# Substitutions in a nanobody against a helix-turn-helix domain-containing protein

The target was a helix-turn-helix domain-containing protein from Lactobacillaceae.

Target sequence: MKIQTLTKEEQRLISFLPAGAERPRSQSELAALLYGNASNENKRKVRKLVNQSILDGAPVGSLHRSYNAGYFLITNEDERLAALQTLRTQSSSLIKRADKLRRTALWTN

Starting nanobody, numbered sequentially: QVQLVETGGGLVQPGGSLRLSCTASGFTFEITMMTWYRQAPGKQRELVAVILSEGNSTNYTDSVRGRFTISRDNTKNMVYLQMNSLKPEDTAVYYCNVNAGSSWGQGTQVTVSS

Backbone model:
Amino acid sequence: MKIQTLTKEEQRLISFLPAGAERPRSQSELAALLYGNASNENKRKVRKLVNQSILDGAPVGSLHRSYNAGYFLITNEDERLAALQTLRTQSSSLIKRADKLRRTALWTN
Amino acid sequence: QVQLVETGGGLVQPGGSLRLSCTASGFTFEITMMTWYRQAPGKQRELVAVILSEGNSTNYTDSVRGRFTISRDNTKNMVYLQMNSLKPEDTAVYYCNVNAGSSWGQGTQVTVSS
């Protein structure tokens, strides 16, 4: 069985993530830590890095609450399930909106 | 093929110290991130410490920060967890893991009790 390997950049991301969901670190803070400043370009790099790290098997979670948004290192199963639910809810909402648009026939003759 | 063997557990009094070791084989150790987890009876497995492949960047859960130190020796394919100022709530089976993956060893029991 082959071990999924994290890149050095992904490993560095993990070193800056707070452990647990209580105080997640914002993408602006991570951009400053990883890349030197919180420019829009660097914030986009953080989002891409987080997404790729999850695909590569890293235990990275996200919170999208209005007053406590950011990323964290998943420390237990409850946190993993909560992070999964966040992703699943957004995917389901996108699918529902796409289904509504597909059924819109206002411009078909 | 991936093998992870944890040793060094035991019974200690509160305030005591233990050093856990993990021997790893079946993969390219020096390019991996290594992690210590623990599982107490009736609790879910939880992350304790993370060490990056080059050994100079670490992360810890808040409950052990300042008391535990993770380290590695890439020439011996070994990861260590130095546990100081042990408390009863540190009682658990401790496991090492590679890149937070799915392969687990048998673990090593740490019991902190008077």

All structures and binding changes were computational predictions, not laboratory measurements.

## L52E/E54R

In complex with the target, the L52E/E54R mutant was predicted to lose much affinity. In the starting binder's CDR2, L52 packed against target Q11 and S15, and E54 formed a salt bridge with target K8. The mutant could not be placed reliably. Burying a carboxylate or setting arginine beside lysine could each have been responsible.

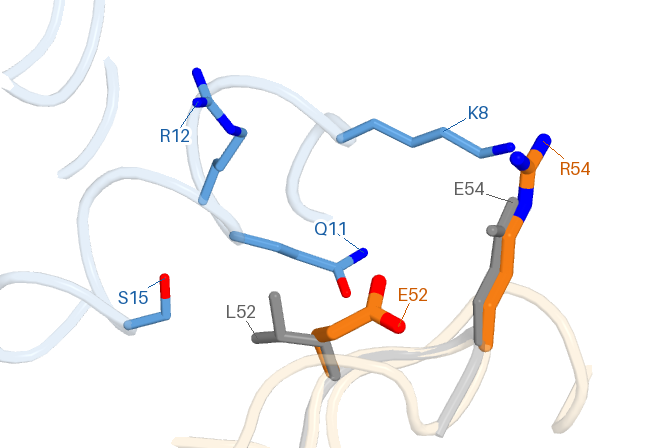
L52E/E54R overlaid on the earlier pose, with old side chains gray, new ones orange and target K8, Q11, R12 and S15 blue. Only one of the repeated predictions is pictured each time, with dashes for its possible hydrogen bonds; the discussion ignores those that don't recur across predictions.

## V50G/E54V

V50G/E54V was classed as strongly affinity-reducing in the prediction, again without a dependable pose. Binder V50 had only grazed target I14 and L73. Glycine may have loosened CDR2, and valine could not keep the salt bridge to target K8, but these effects were not separable.

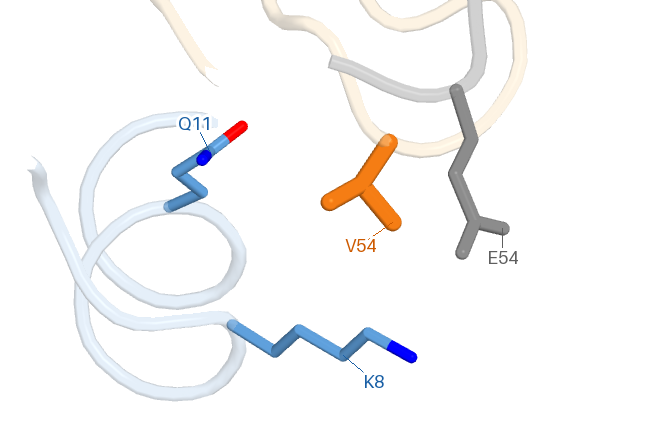
E54V with target K8 and Q11.

## V50L/S53A

With V50L/S53A, predicted affinity was preserved. The longer L50 packed against target I14, while A53 lost serine's side-chain hydrogen bond to target Q11 but kept the backbone one. Gains and losses may have offset each other. The starting design remained the running best.

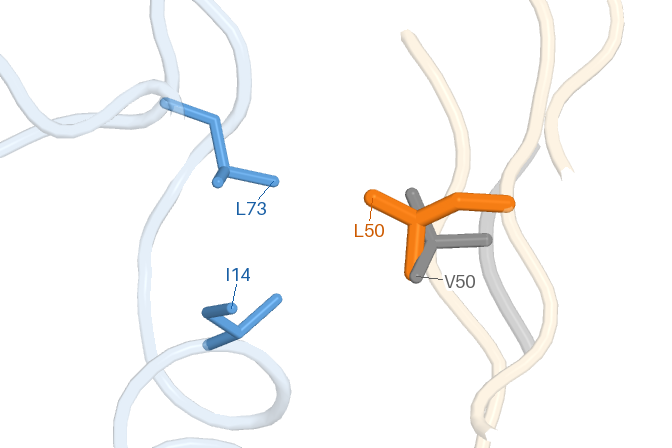
V50L with target I14 and L73.

## E54Y/N99V

The E54Y/N99V mutant was predicted to bind more tightly and became the running best. Y54 traded the salt bridge for packing against target K8 and Q11. In CDR3, N99 had hydrogen-bonded to the backbone of target Q4, whereas V99 packed against target L6 and P59. Those nonpolar neighbours plausibly suited valine, although this mutant alone could not apportion the gain.

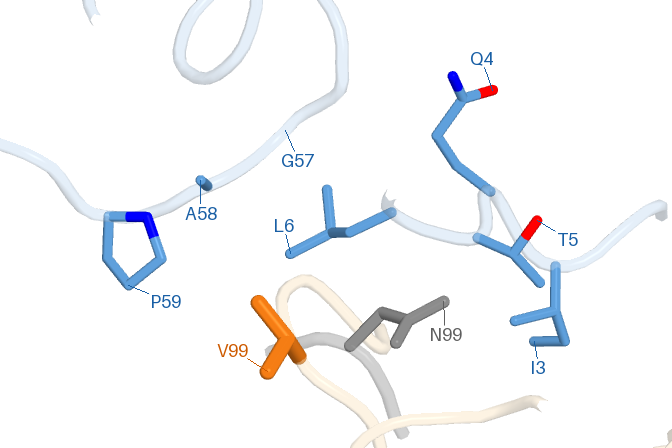
N99V with target Q4, L6, P59 and neighbouring residues.

## I31N

After I31N, the modelled interface was plausibly less stable, and the substitution was dropped. Both side chains at this CDR1 position only brushed target T5 and Q11. Binder V99 lost its packing against target P59, suggesting an indirect effect that the local contacts did not explain.

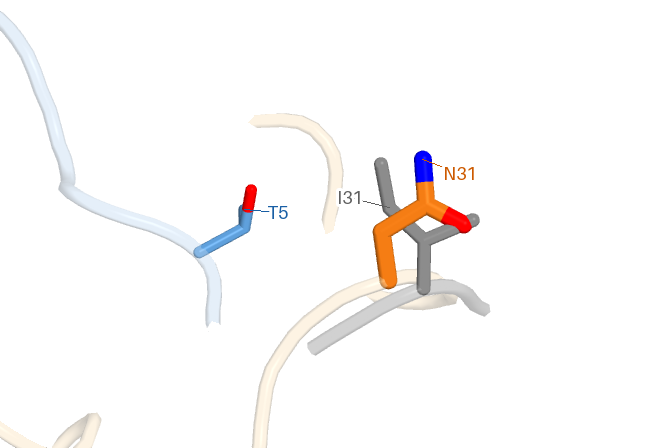
I31N with target T5.

## N59I

Carrying N59I, the binder was expected to attach more firmly, and this mutant became the running best. In CDR2, N59 had hydrogen-bonded to the backbone of target I14 and L17. I59 instead packed against target I14 and L73. Covering this hydrophobic patch apparently outweighed both the lost hydrogen bonds and a new like-charge approach between binder R65 and target R23.

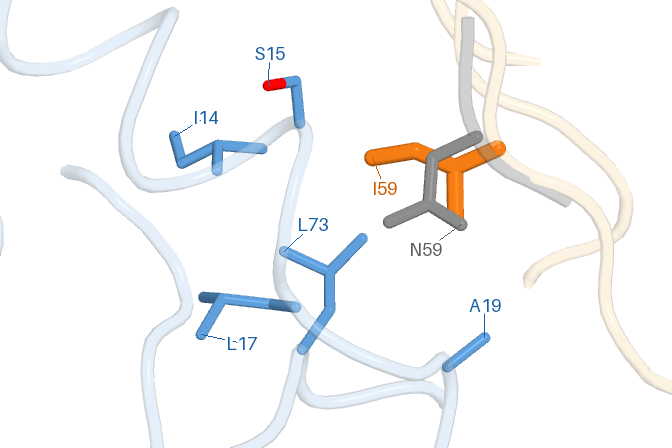
N59I with target I14, L17, L73 and neighbouring residues.

## L52N

L52N was predicted to be an affinity-reducing change and was not kept. Leucine had packed against target Q11 and S15, but asparagine scarcely reached S15. Contacts shifted elsewhere too, with binder V2 and F27 releasing target I3. Together with L52E/E54R, this suggested that position 52 needed nonpolar bulk against the target helix.

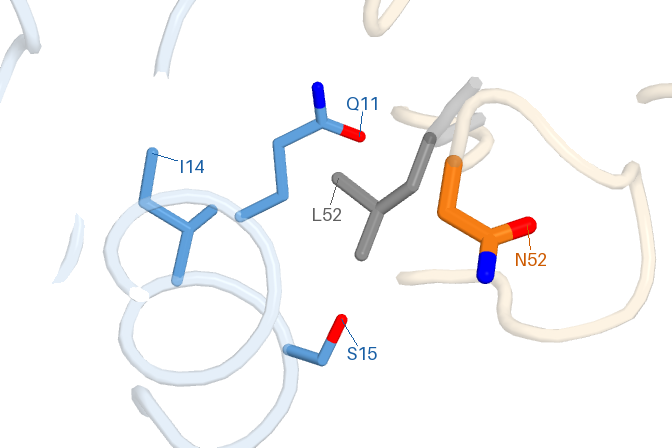
L52N with target Q11, I14 and S15.

## I59V

The prediction for I59V was affinity-neutral, so I59 stayed. Valine kept target L73 and exchanged target I14 for S15, while binder R65 no longer lay close to target R23. Either branched hydrophobic side chain appeared adequate here.

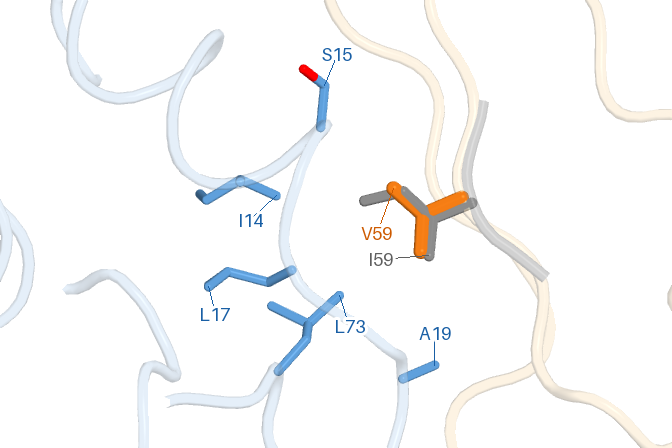
I59V with target I14, S15, L73 and neighbouring residues.

## F29N

With F29N, predicted affinity climbed, giving a new running best. F29 in CDR1 had made no consistent target contact. N29 packed against target K2 and I3 and hydrogen-bonded to the I3 backbone. Binder F27 also gained packing against target M1, and binder T28 hydrogen-bonded to the M1 backbone, although a few contacts were lost elsewhere. The small amide probably let CDR1 pair with exposed backbone at the target's N-terminus.

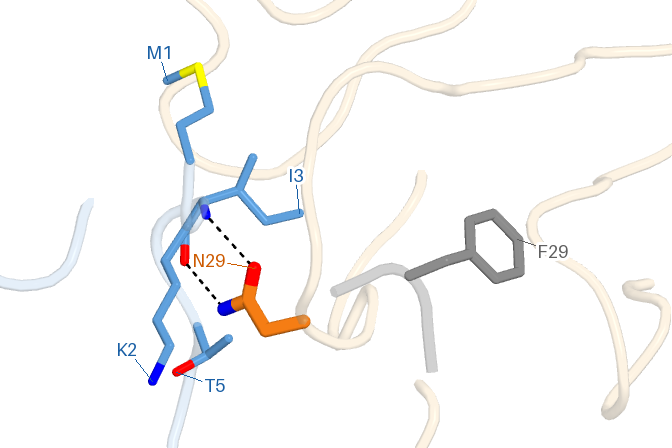
F29N with target M1, K2, I3 and T5, the old binder overlaid on the new pose.

## I31M

The I31M mutant was predicted to bind much like the running best and was not adopted. Isoleucine now made only marginal contact with target I3, and the more flexible methionine added nothing.

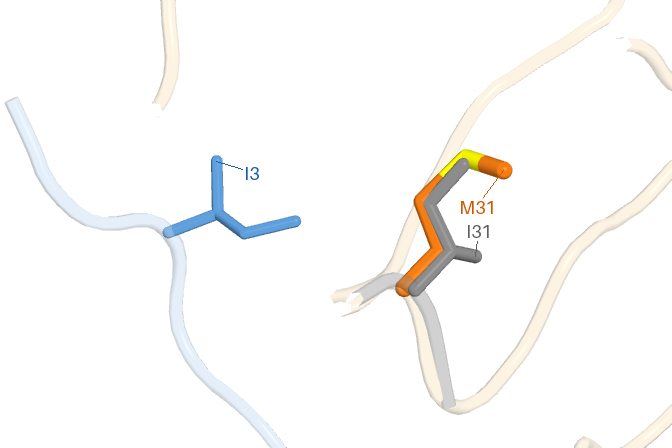
I31M with target I3.

## I31L

After I31L, the modelled interface was plausibly as stable as before. Leucine likewise only skimmed target I3, and packing of binder T32 on target L6 and binder V98 on target I3 lapsed without evident cost. Position 31 thus tolerated several hydrophobic residues, and I31 was retained.

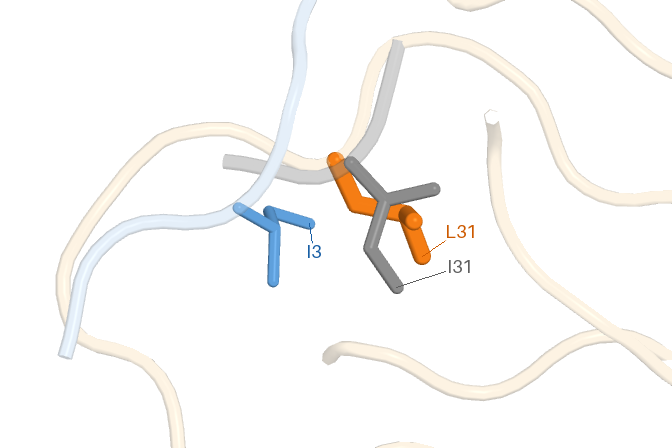
I31L with target I3.

## G26R

Carrying G26R, the binder was expected to attach about as firmly, and G26 stayed. Like glycine, arginine at this CDR1 position hardly met target M1, so its charge probably had no partner. Binder V2 regained target I3, while binder F27 lost target M1.

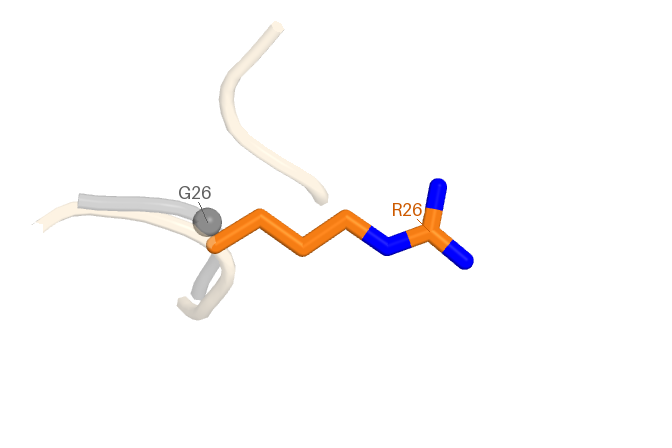
G26R, with no target residue close enough to be drawn.

## Y54E

The reversion Y54E was predicted to be an affinity-neutral change, and Y54 was kept. Tyrosine had packed against target K8, Q11 and R12. Glutamate retained the K8 and Q11 packing and the backbone hydrogen bond to Q11, without restoring the salt bridge. This suggested that N99V had supplied the earlier gain, although the background had since changed.

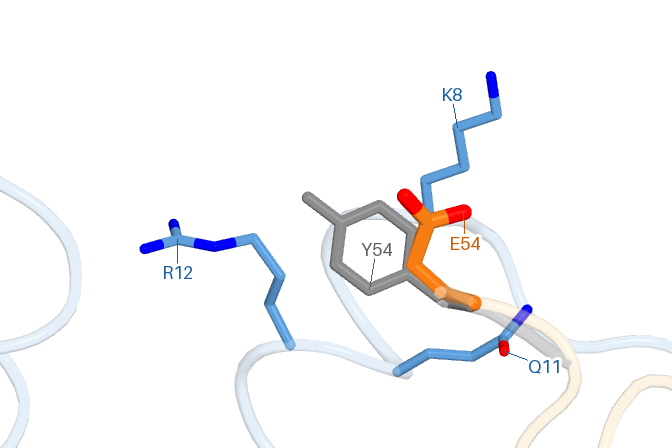
Y54E with target K8, Q11 and R12.

## G26A

G26A was classed as affinity-neutral in the prediction and was not carried forward. Glycine had been at the fringe of target M1, and A26 formed a backbone-to-backbone hydrogen bond with it. Another bond at this chain end apparently added little.

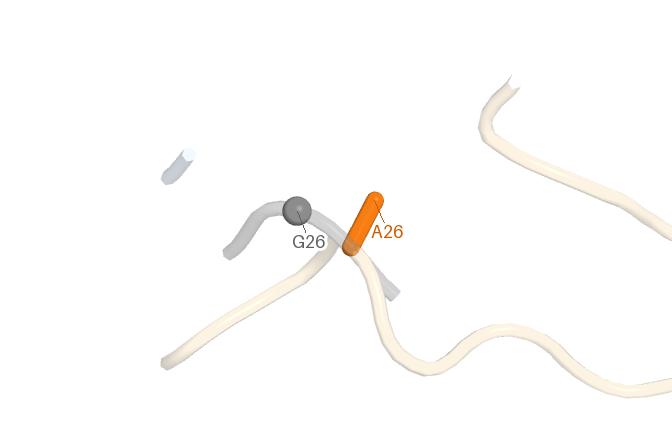
G26A, with no target residue close enough to be drawn.

## E30F

With E30F, predicted affinity held steady, and E30 remained. Both side chains at this CDR1 position made only glancing contact with target I3 and T5, so the aromatic ring presumably found little surface to cover.

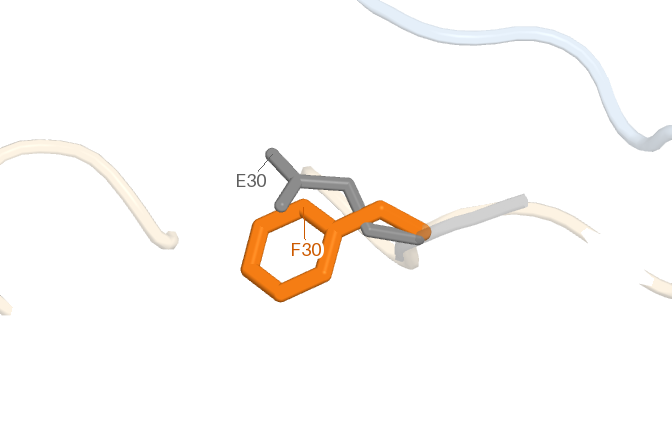
E30F, with no target residue close enough to be drawn.

## T32K/S53H

The T32K/S53H mutant was predicted to bind more loosely and was rejected. T32 in CDR1 had packed against target T5 and L6 and hydrogen-bonded to the L6 backbone, whereas K32 kept only the L6 packing. H53 lost the side-chain hydrogen bond to target Q11, and binder F27 and V99 released target M1 and L6, respectively. Because V50L/S53A had tolerated losing that Q11 bond, the likelier causes were the loss of threonine or the bulk of either replacement.

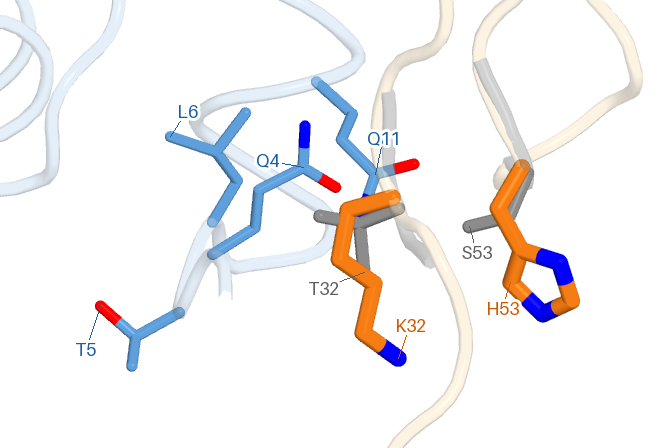
T32K/S53H with target Q4, T5, L6 and Q11.

## The final design and what the predictions favor

The best design overall carried F29N/E54Y/N59I/N99V. It was predicted to bind far better than the starting nanobody, with a confidently modelled interface.

Final sequence: QVQLVETGGGLVQPGGSLRLSCTASGFTNEITMMTWYRQAPGKQRELVAVILSYGNSTIYTDSVRGRFTISRDNTKNMVYLQMNSLKPEDTAVYYCNVVAGSSWGQGTQVTVSS

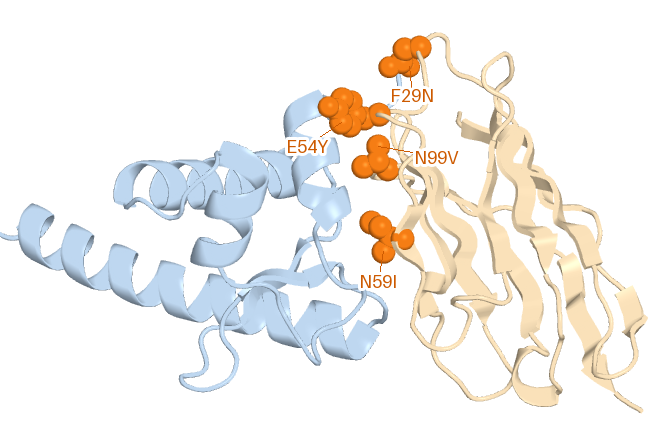
The final complex, with the target pale blue, the binder pale orange and side chains that differ from the start as orange spheres.

The predictions favored a binder that engaged three areas of the target. Along the N-terminal segment, M1 to L6, they favored small polar residues able to bond to backbone, notably binder N29 and probably T32, alongside nonpolar packing from binder V99. On the helix bearing target Q11, I14 and S15, they favored leucine at binder position 52 and isoleucine or valine at 59, which also reached target L73. Around target L73 to D78, binder framework residues L47 and Q44 supplied packing and hydrogen bonds, though neither was varied.

Binder position 54 accepted tyrosine or glutamate, 31 accepted several hydrophobic residues, and substitutions at 26 and 30 offered nothing. The predictions argued against asparagine at 31 or 52 and against the pairs L52E/E54R, V50G/E54V and T32K/S53H, whose members were not tested singly.